# Shaping a nanobody against ferritin

A glutamate stands out on this helical face of ferritin, offering its negative charge to the backbone of a nanobody loop, with leucine, isoleucine and alanine side chains nearby. The ferritin comes from an unclassified Candidatus Margulisiibacteriota bacterium, and the sequence may represent a single domain. All structures and binding outcomes here are computer predictions, not measurements.

Target sequence: MDNSTLISILNSLIQLDFDADEGYHQAMKQTKDKVIHGQLGTFCADHERHIANLTVLVRSYGGIPVEPVQDINGIFIEGYTRLRRSTGTEGLLQAVESNEKITNREYKAAADMDLPLNVKSVIEINFADEKRHLGYLNSALAKRIWEQGRRAA

Starting nanobody: QVQLVESGGGLVQAGGSLRLSCAASGFTISRLTVGWYRQAPGKEREFVAAINVRFGLTYYADSVKGRFTISRDNAKNTVYLQMNSLKPEDTAVYYCAVSRLFLRLNEDDAEYWGQGTQVTVSS

Here is the predicted structure of the unmutated complex.
């Protein structure tokens, strides 16, 4: 794989992590459940760390890191539309889960490429975080954690 | 209204060339991946080429590599498929599609499809 292709892949992941981070920030603004809010905040921190470690890699290969665009609407039209229409915790979690399915698919595609070992190591670490994010969202939705302690009897 | 409109198809002799266009309206393709697929009668639809429009990352099926070139014109919100050295085996309906994914596309990842344009290559 030549460096130009590698830099393009890394910059694509930087933009992906930025878009995911913005999605979580928007969900946090609407979430009233304190536990869920805190968990989504840790996911934002993870995505910001991914951007930082990918930026270092881009520069190490002589590339210019992409300046992420703050127009989340253009890429995640369906998921972002769900965020705007959501009025409850379930809807917010479904929206970020939809985004995380995309994020996981893209990281898996990158991890499956024939990459230099140092790049693959960073991508695998970031991918592990994204798998954990999706796992949390799946479990939270299946267990309806926002209804615990408030169940109508 | 969201639309993808393919154009540029037609009848051409083997060895000839055609340029297909995929024009988007109602949304901007500058951050999307645009792909071309084709389907011949009685066959499954197959991947032809794709471009991540923002980063210029291109992908080609082995059967068209070296003969087809995918490109973009962001000012016209359009992606092109230049098809050279056409063979009868290239005869198909060609579809463009878009996805939010930045990397390699599977057909199942396409979120919106055009209506298709017929390409017929006579021997």
């Amino acid at each position: 794989m030549d460096n130009s292709t590698l830099i393009s892949i890394l910059n694509s992941l930087i933009q992906l992590d930025f878009d995911a981070d913005e999605g979580y920030h928007q969900a946090m603004k609407q979430t009233k459940d304190k536990v869920i809010h805190g968990q989504l905040g840790t996911f934002c921190a993870d995505h910001e760390r991914h951007i930082a470690n990918l930026t270092v890699l881009v520069r190490s290969y002589g590339g210019i890191p992409v300046e992420p665009v703050q127009d989340i609407n253009g890429i995640f039209i369906e998921g972002y539309t769900r965020l705007r229409r959501s009025t409850g915790t379930e809807g917010l979690l479904q929206a970020v889960e939809s985004n995380e399915k995309i994020t996981n698919r893209e990281y898996k595609a990158a991890a499956d490429m024939d990459l230099p070992l140092n790049v693959k190591s960073v991508i695998e670490i970031n991918f592990a975080d994204e798998k954990r994010h999706l796992g949390y969202l799946n479990s939270a939705l299946a267990k309806r954690i926002w209804e615990q302690g408030r169940r109508a009897a | 209204q969201v639309q993808l409109v393919e154009s540029g198809g037609g009848l051409v002799q083997a060895g000839g060339s055609l340029r297909l266009s995929c024009a988007a309206s109602g949304f901007t393709i500058s951050r999307l991946t645009v792909g071309w697929y084709r389907q011949a009668p009685g066959k499954e639809r197959e991947f032809v080429a794709a471009i991540n429009v923002r980063f210029g990352l291109t992908y080609y099926a082995d059967s068209v590599k070296g003969r087809f070139t995918i490109s973009r014109d962001n000012a016209k919100n359009t992606v092109y498929l230049q098809m050279n050295s056409l063979k009868p085996e290239d005869t198909a309906v060609y579809y463009c599609a878009v996805s939010r994914l930045f990397l390699r596309l599977n057909e199942d990842d396409a979120e919106y499809w055009g209506q298709g344009t017929q390409v017929t290559v006579s021997s």

Residues are numbered sequentially along each chain, not by an antibody scheme. Mutations are always in the binder, and each variant is compared with the parent sequence, the best design up to that point.

## Aspartate 109 to asparagine

Problem: The binder's Asp109, in CDR3, forms a salt bridge with target Arg105. What follows from changing aspartate 109 to asparagine?

Solution: Computed binding goes down, and the parent sequence stays. The variant has no reliably predicted placement on ferritin. Asparagine keeps the shape but drops the charge, which suggests that the charge pairing matters.

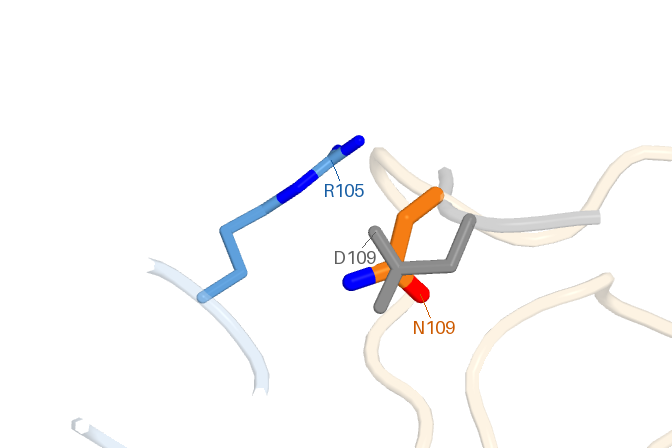
Aspartate 109 to asparagine beside target Arg105, with the old side chain gray, the new one orange and target residues blue. Each close-up shows one of several predicted models, with close polar atoms joined by dashes; some don't hold up in repeat predictions, and the text doesn't count them.

## Leucine 103 to lysine

Problem: Leu103 in CDR3 rests against target Glu106, Ala109, Ala110 and Met113, and its backbone hydrogen bonds to Glu106. How does leucine 103 to lysine fare?

Solution: It comes out behind in the prediction and is dropped. No dependable binding arrangement emerges. Although Glu106 is close, the surroundings are mostly nonpolar and probably accommodate a charge poorly.

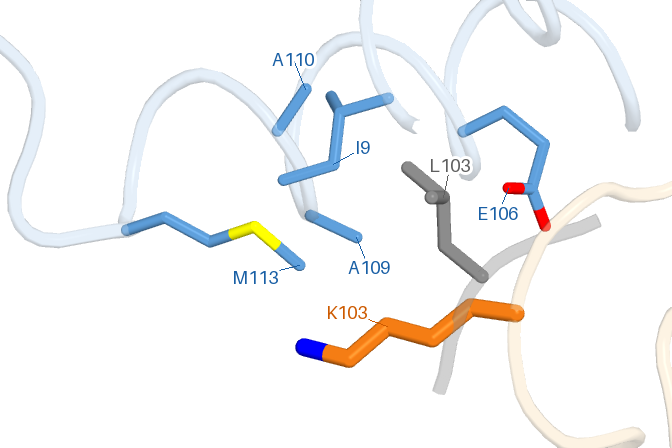
Leucine 103 to lysine, with target Ile9, Glu106, Ala109, Ala110 and Met113.

## Phenylalanine 102 to tyrosine

Problem: Phe102 in CDR3 lies against target Ser12, Gln15, Leu16 and Ile75, with a backbone hydrogen bond to Glu106. What does phenylalanine 102 to tyrosine do?

Solution: Computed binding goes up, and this becomes the parent sequence. Tyrosine keeps those contacts and adds a hydrogen bond to target Asp19. The binder's Leu103 also reaches target Leu13, while its Arg31 loses a salt bridge to Asp71. The hydroxyl likely helps by finding a polar partner without disturbing the ring's fit.

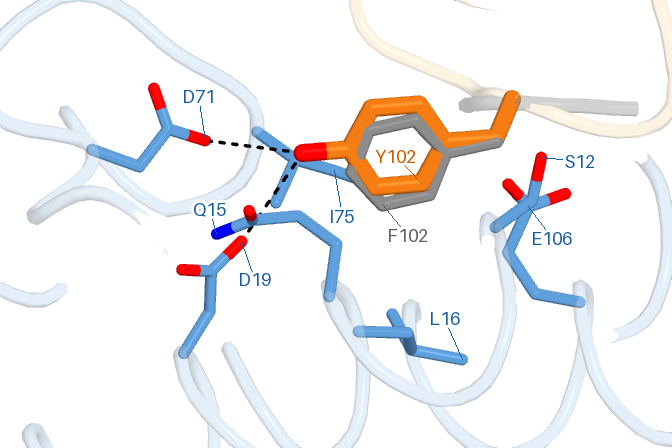
Phenylalanine 102 to tyrosine, with target Ser12, Gln15, Leu16, Asp19, Asp71, Ile75 and Glu106.

## Arginine 54 to aspartate, leucine 101 to valine, arginine 104 to leucine

Problem: Arg54 in CDR2 hydrogen bonds to target Gln15, while in CDR3 Leu101 touches target Glu106 and Arg104 touches target Ala109. What happens with arginine 54 to aspartate, leucine 101 to valine and arginine 104 to leucine?

Solution: The trio comes out behind in the prediction and is set aside. Its position on the target is uncertain. Shorter side chains at 54 and 101 may fail to reach their partners, but the three effects cannot be separated.

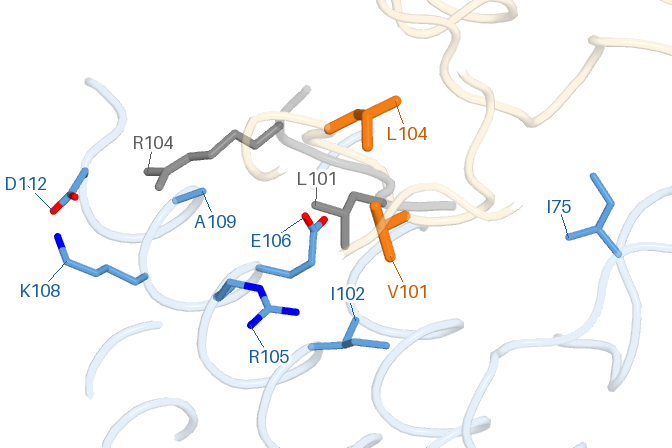
Leucine 101 to valine and arginine 104 to leucine, near target Ile75, Ile102, Arg105, Glu106 and Ala109.

## Leucine 57 to phenylalanine, arginine 104 to isoleucine

Problem: Leu57 in CDR2 meets target Thr5, Ser8 and Ile9, and Arg104 still touches target Ala109. What comes of leucine 57 to phenylalanine with arginine 104 to isoleucine?

Solution: Computed binding goes up sharply, and both mutations are carried forward. Phe57 covers target Ser8, Asn11, Ser12 and Val66, whereas Ile104 has no lasting contact. The binder's Arg54 gains target Val69, and Leu103 loses its packing against Glu106 and Met113. A broad ring may cover this helix better, though removing an arginine near target Arg105 could also help.

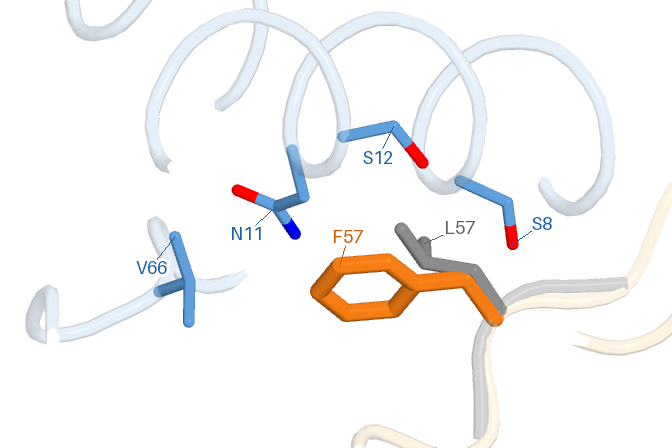
Leucine 57 to phenylalanine, with the old binder laid onto the new pose, beside target Ser8, Asn11, Ser12 and Val66.

## Arginine 31 to serine, phenylalanine 55 to isoleucine, tyrosine 59 to histidine

Problem: In this parent sequence, Arg31 in CDR1 again pairs with target Asp71. In CDR2, Phe55 contacts target Gln15 and Val66, and Tyr59 grazes Thr5. What is the effect of arginine 31 to serine, phenylalanine 55 to isoleucine and tyrosine 59 to histidine?

Solution: This variant falls far behind in the prediction and is discarded. The binder shifts, Ser31 and His59 make no consistent contact, and Ile55 only brushes target Ser12. Losing a salt bridge and an aromatic surface together is a plausible cause.

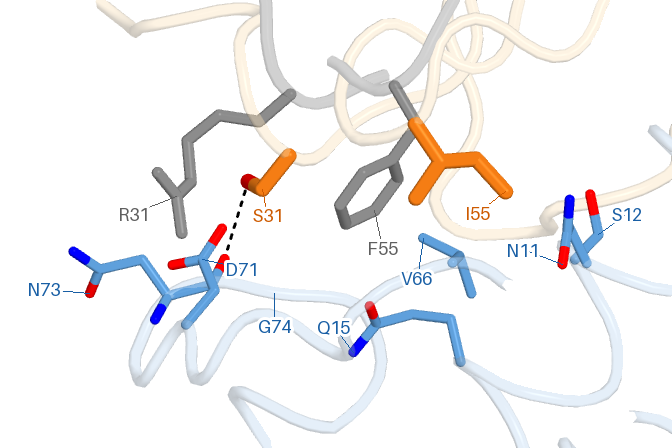
Phenylalanine 55 to isoleucine and arginine 31 to serine, near target Ser12, Gln15, Val66 and Asp71.

## Tyrosine 102 to glutamine

Problem: The binder's Tyr102 sits among target Ser12, Gln15, Leu16 and Ile75 and hydrogen bonds to Asp19 and, through its backbone, Glu106. How does tyrosine 102 to glutamine compare?

Solution: Computed binding goes down steeply, so tyrosine stays. The binder moves, and Gln102 hydrogen bonds to the backbone of target Ser12 and keeps the Glu106 bond, but loses Gln15, Leu16, Asp19 and Ile75. Hydrogen bonding apparently cannot replace the ring's packing.

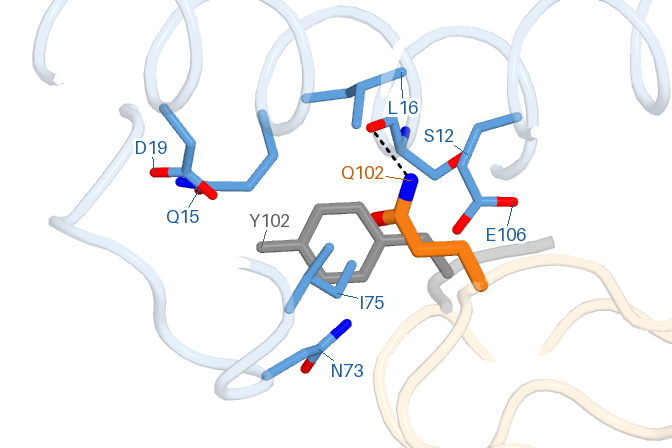
Tyrosine 102 to glutamine, with target Ser12, Gln15, Leu16, Asp19, Ile75 and Glu106.

## Leucine 103 to tyrosine, aspartate 109 to glutamine

Problem: The binder's Leu103 now nestles against target Ile9, Ser12, Leu13 and Ala110, and its Asp109 pairs with target Arg105. Where do leucine 103 to tyrosine and aspartate 109 to glutamine lead?

Solution: The pair comes out far behind in the prediction, and neither is kept. No convincing complex is modelled. Tyrosine may crowd the space between the helices and glutamine cannot form a salt bridge, so either could be responsible.

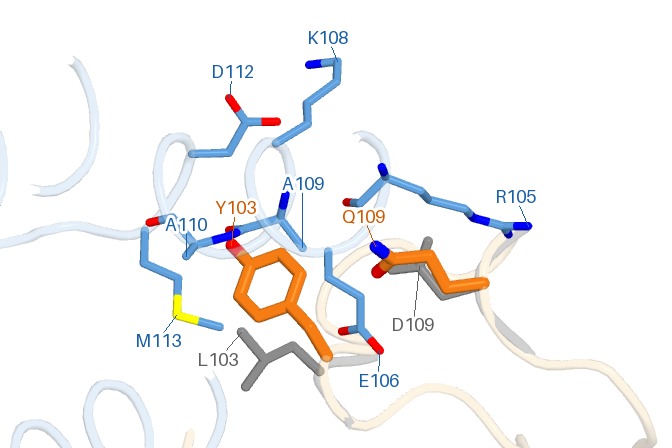
Leucine 103 to tyrosine and aspartate 109 to glutamine, laid onto the earlier design's pose, near target Arg105, Glu106, Ala110 and Met113.

## Isoleucine 104 to serine

Problem: Ile104 in CDR3 has no regular partner on the target. What does isoleucine 104 to serine change?

Solution: Computed binding goes up, making this the parent sequence. The backbone of Ser104 hydrogen bonds to target Glu106, perhaps because a small side chain lets the loop settle closer. The binder's Arg54 trades packing on target Val69 for Gln15, and Leu103 trades Ser12 for Met113. Tyr102 loses its bond to Asp19, so that bond seems dispensable here.

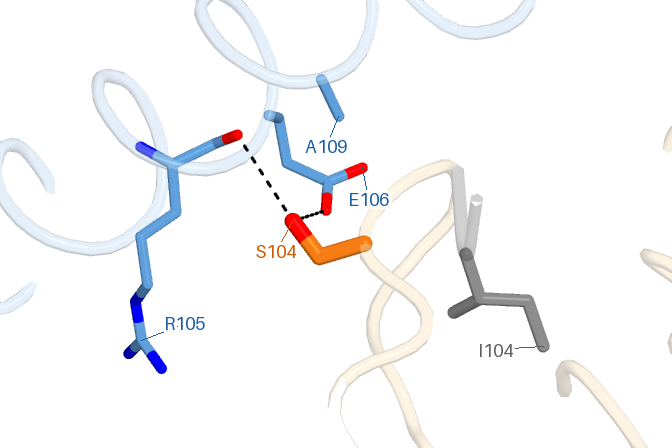
Isoleucine 104 to serine, with target Arg105, Glu106 and Ala109.

## Arginine 54 to aspartate, arginine 100 to histidine, leucine 103 to serine

Problem: The binder's Arg54 hydrogen bonds to target Gln15. Arg100 in CDR3 bonds to the backbone of target Asn73 and lies along Gly74 and Ile77, while Leu103 contacts target Ile9, Leu13, Glu106, Ala110 and Met113. What results from arginine 54 to aspartate, arginine 100 to histidine and leucine 103 to serine?

Solution: Computed binding goes down a long way, and the parent sequence stands. The variant cannot be placed with confidence. Two long hydrogen bond donors and a hydrophobic anchor disappear at once, and any of them might account for the drop.

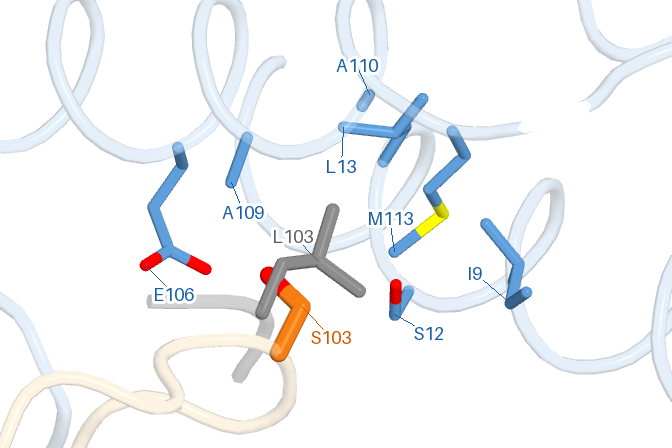
Leucine 103 to serine, laid onto the earlier design's pose, with target Ile9, Leu13, Glu106, Ala110 and Met113.

## Leucine 103 to histidine

Problem: The binder's Leu103 occupies the patch formed by target Ile9, Leu13, Ala110 and Met113, beside Glu106. How does leucine 103 to histidine do?

Solution: It lands far behind in the prediction and is not retained. There is no trustworthy placement to inspect. A flat, polar ring probably matches this greasy patch less well than a branched hydrocarbon.

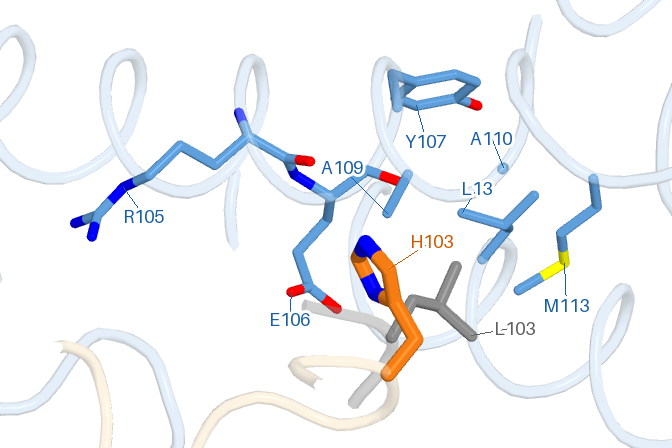
Leucine 103 to histidine, laid onto the earlier design's pose, with target Leu13, Glu106, Ala109, Ala110 and Met113.

## Arginine 54 to lysine, phenylalanine 57 to leucine, serine 104 to arginine

Problem: The binder's Arg54 engages target Gln15, Phe57 covers target Ser8, Ile9 and Ser12, and Ser104 bonds to target Glu106. What about arginine 54 to lysine, phenylalanine 57 to leucine and serine 104 to arginine?

Solution: Computed binding goes down markedly, and all three are rejected. Lys54 scarcely reaches Gln15, Leu57 returns to Thr5, Ser8 and Ile9, and Arg104 touches target Ala109 without the Glu106 bond. The binder's Arg100 also loses its bond to Asn73. Restoring the starting residues at 57 and 104 likely undoes earlier gains, though lysine may contribute too.

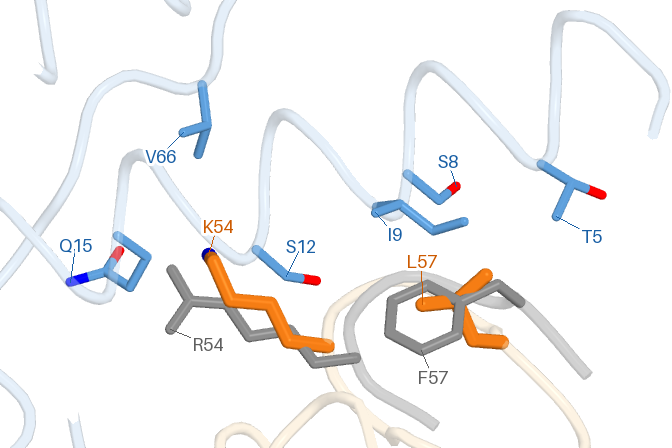
Phenylalanine 57 to leucine and arginine 54 to lysine, with target Thr5, Ser8, Ile9, Ser12 and Gln15.

## Leucine 101 to serine

Problem: Leu101 in CDR3 now leans on target Ile75. What does leucine 101 to serine bring?

Solution: The variant comes out far behind in the prediction, so leucine remains. Ser101 only skims target Ile75, Arg105 and Glu106. The binder's Arg100 and Ser104 gain contacts with target Arg105, while Phe57 loses Ser12 and Arg100 loses Gly74. Serine is probably too small and polar to cover Ile75.

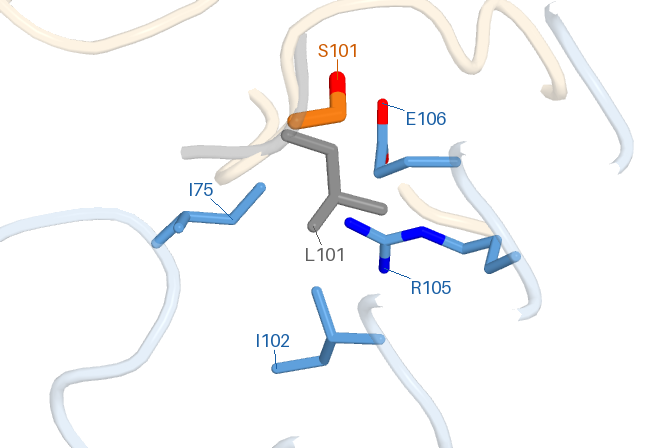
Leucine 101 to serine, with target Ile75, Ile102, Arg105 and Glu106.

## Leucine 103 to lysine, with Tyr102, Phe57 and Ser104 present

Problem: The binder's Leu103 contacts target Ile9, Leu13, Glu106, Ala110 and Met113. How does leucine 103 to lysine behave in this parent sequence?

Solution: Computed binding goes down heavily, and the mutation is dropped. Again no reliable complex emerges. The changes elsewhere do not appear to offset putting a charge on a hydrophobic patch.

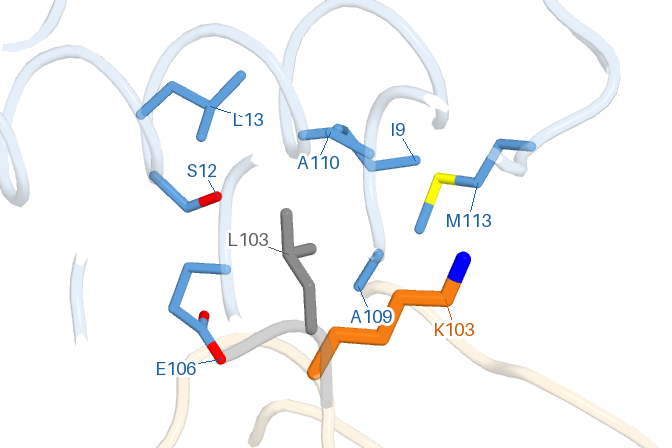
Leucine 103 to lysine, laid onto the earlier design's pose, with target Ile9, Leu13, Glu106, Ala110 and Met113.

## Leucine 105 to isoleucine, aspartate 108 to glutamate, alanine 110 to phenylalanine

Problem: The binder's Leu105, Asp108 and Ala110, all in CDR3, make no sustained contact with ferritin. What follows from leucine 105 to isoleucine, aspartate 108 to glutamate and alanine 110 to phenylalanine?

Solution: The variant comes out ahead in the prediction, and all three are kept. The new residues also lack steady target contacts. Elsewhere, the binder's Phe55 gains target Val66, Leu101 gains Glu106 and Tyr102 regains its Asp19 bond, while Arg54 packs less against Gln15 and Leu103 leaves target Ala110 and Met113. The contacts do not clearly explain the gain, which may reflect a change in loop shape.

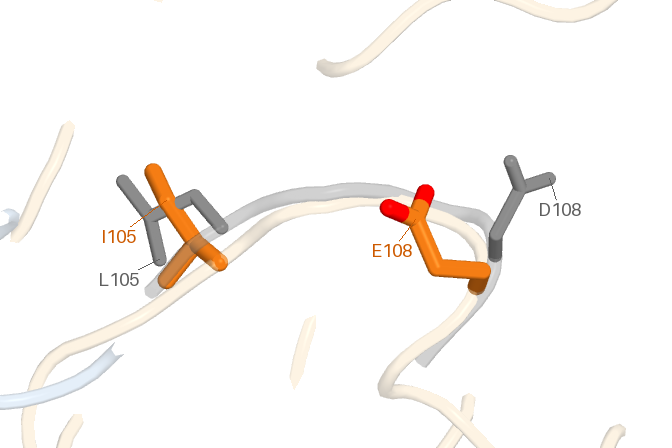
Aspartate 108 to glutamate and leucine 105 to isoleucine, with no target residue close enough to be drawn.

## The resulting design

This last variant is the best overall, far ahead of the start in computed binding and with a confidently predicted interface. It carries Phe57, Tyr102, Ser104, Ile105, Glu108 and Phe110.

Final nanobody: QVQLVESGGGLVQAGGSLRLSCAASGFTISRLTVGWYRQAPGKEREFVAAINVRFGFTYYADSVKGRFTISRDNAKNTVYLQMNSLKPEDTAVYYCAVSRLYLSINEEDFEYWGQGTQVTVSS

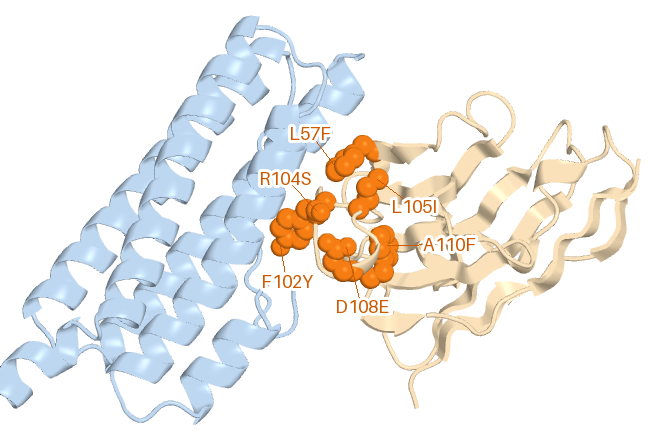
The whole final complex, with the target pale blue, the binder pale orange and the side chains that differ from the start as orange spheres.

## What this target wants from a binder

The predictions favor a CDR3 whose backbone at 102, 103 and 104 hydrogen bonds to target Glu106. Around those bonds, they favor leucine at 101 against target Ile75, tyrosine at 102 over Leu16 and toward Asp19, leucine at 103 against Ile9 and Leu13, and a small serine at 104. An acidic residue at binder position 109 pairs with target Arg105.

With less certainty, because these positions changed only in combinations, they favor aromatic rings at 55 and 57 along the helix bearing target Ser8 and Ser12, and arginines at 31, 54 and 100 reaching target Asp71, Gln15 and Asn73.

The changes most clearly disfavored are a charged or polar side chain at binder position 103, a small polar one at 101, loss of the ring at 102 and loss of the charge at 109.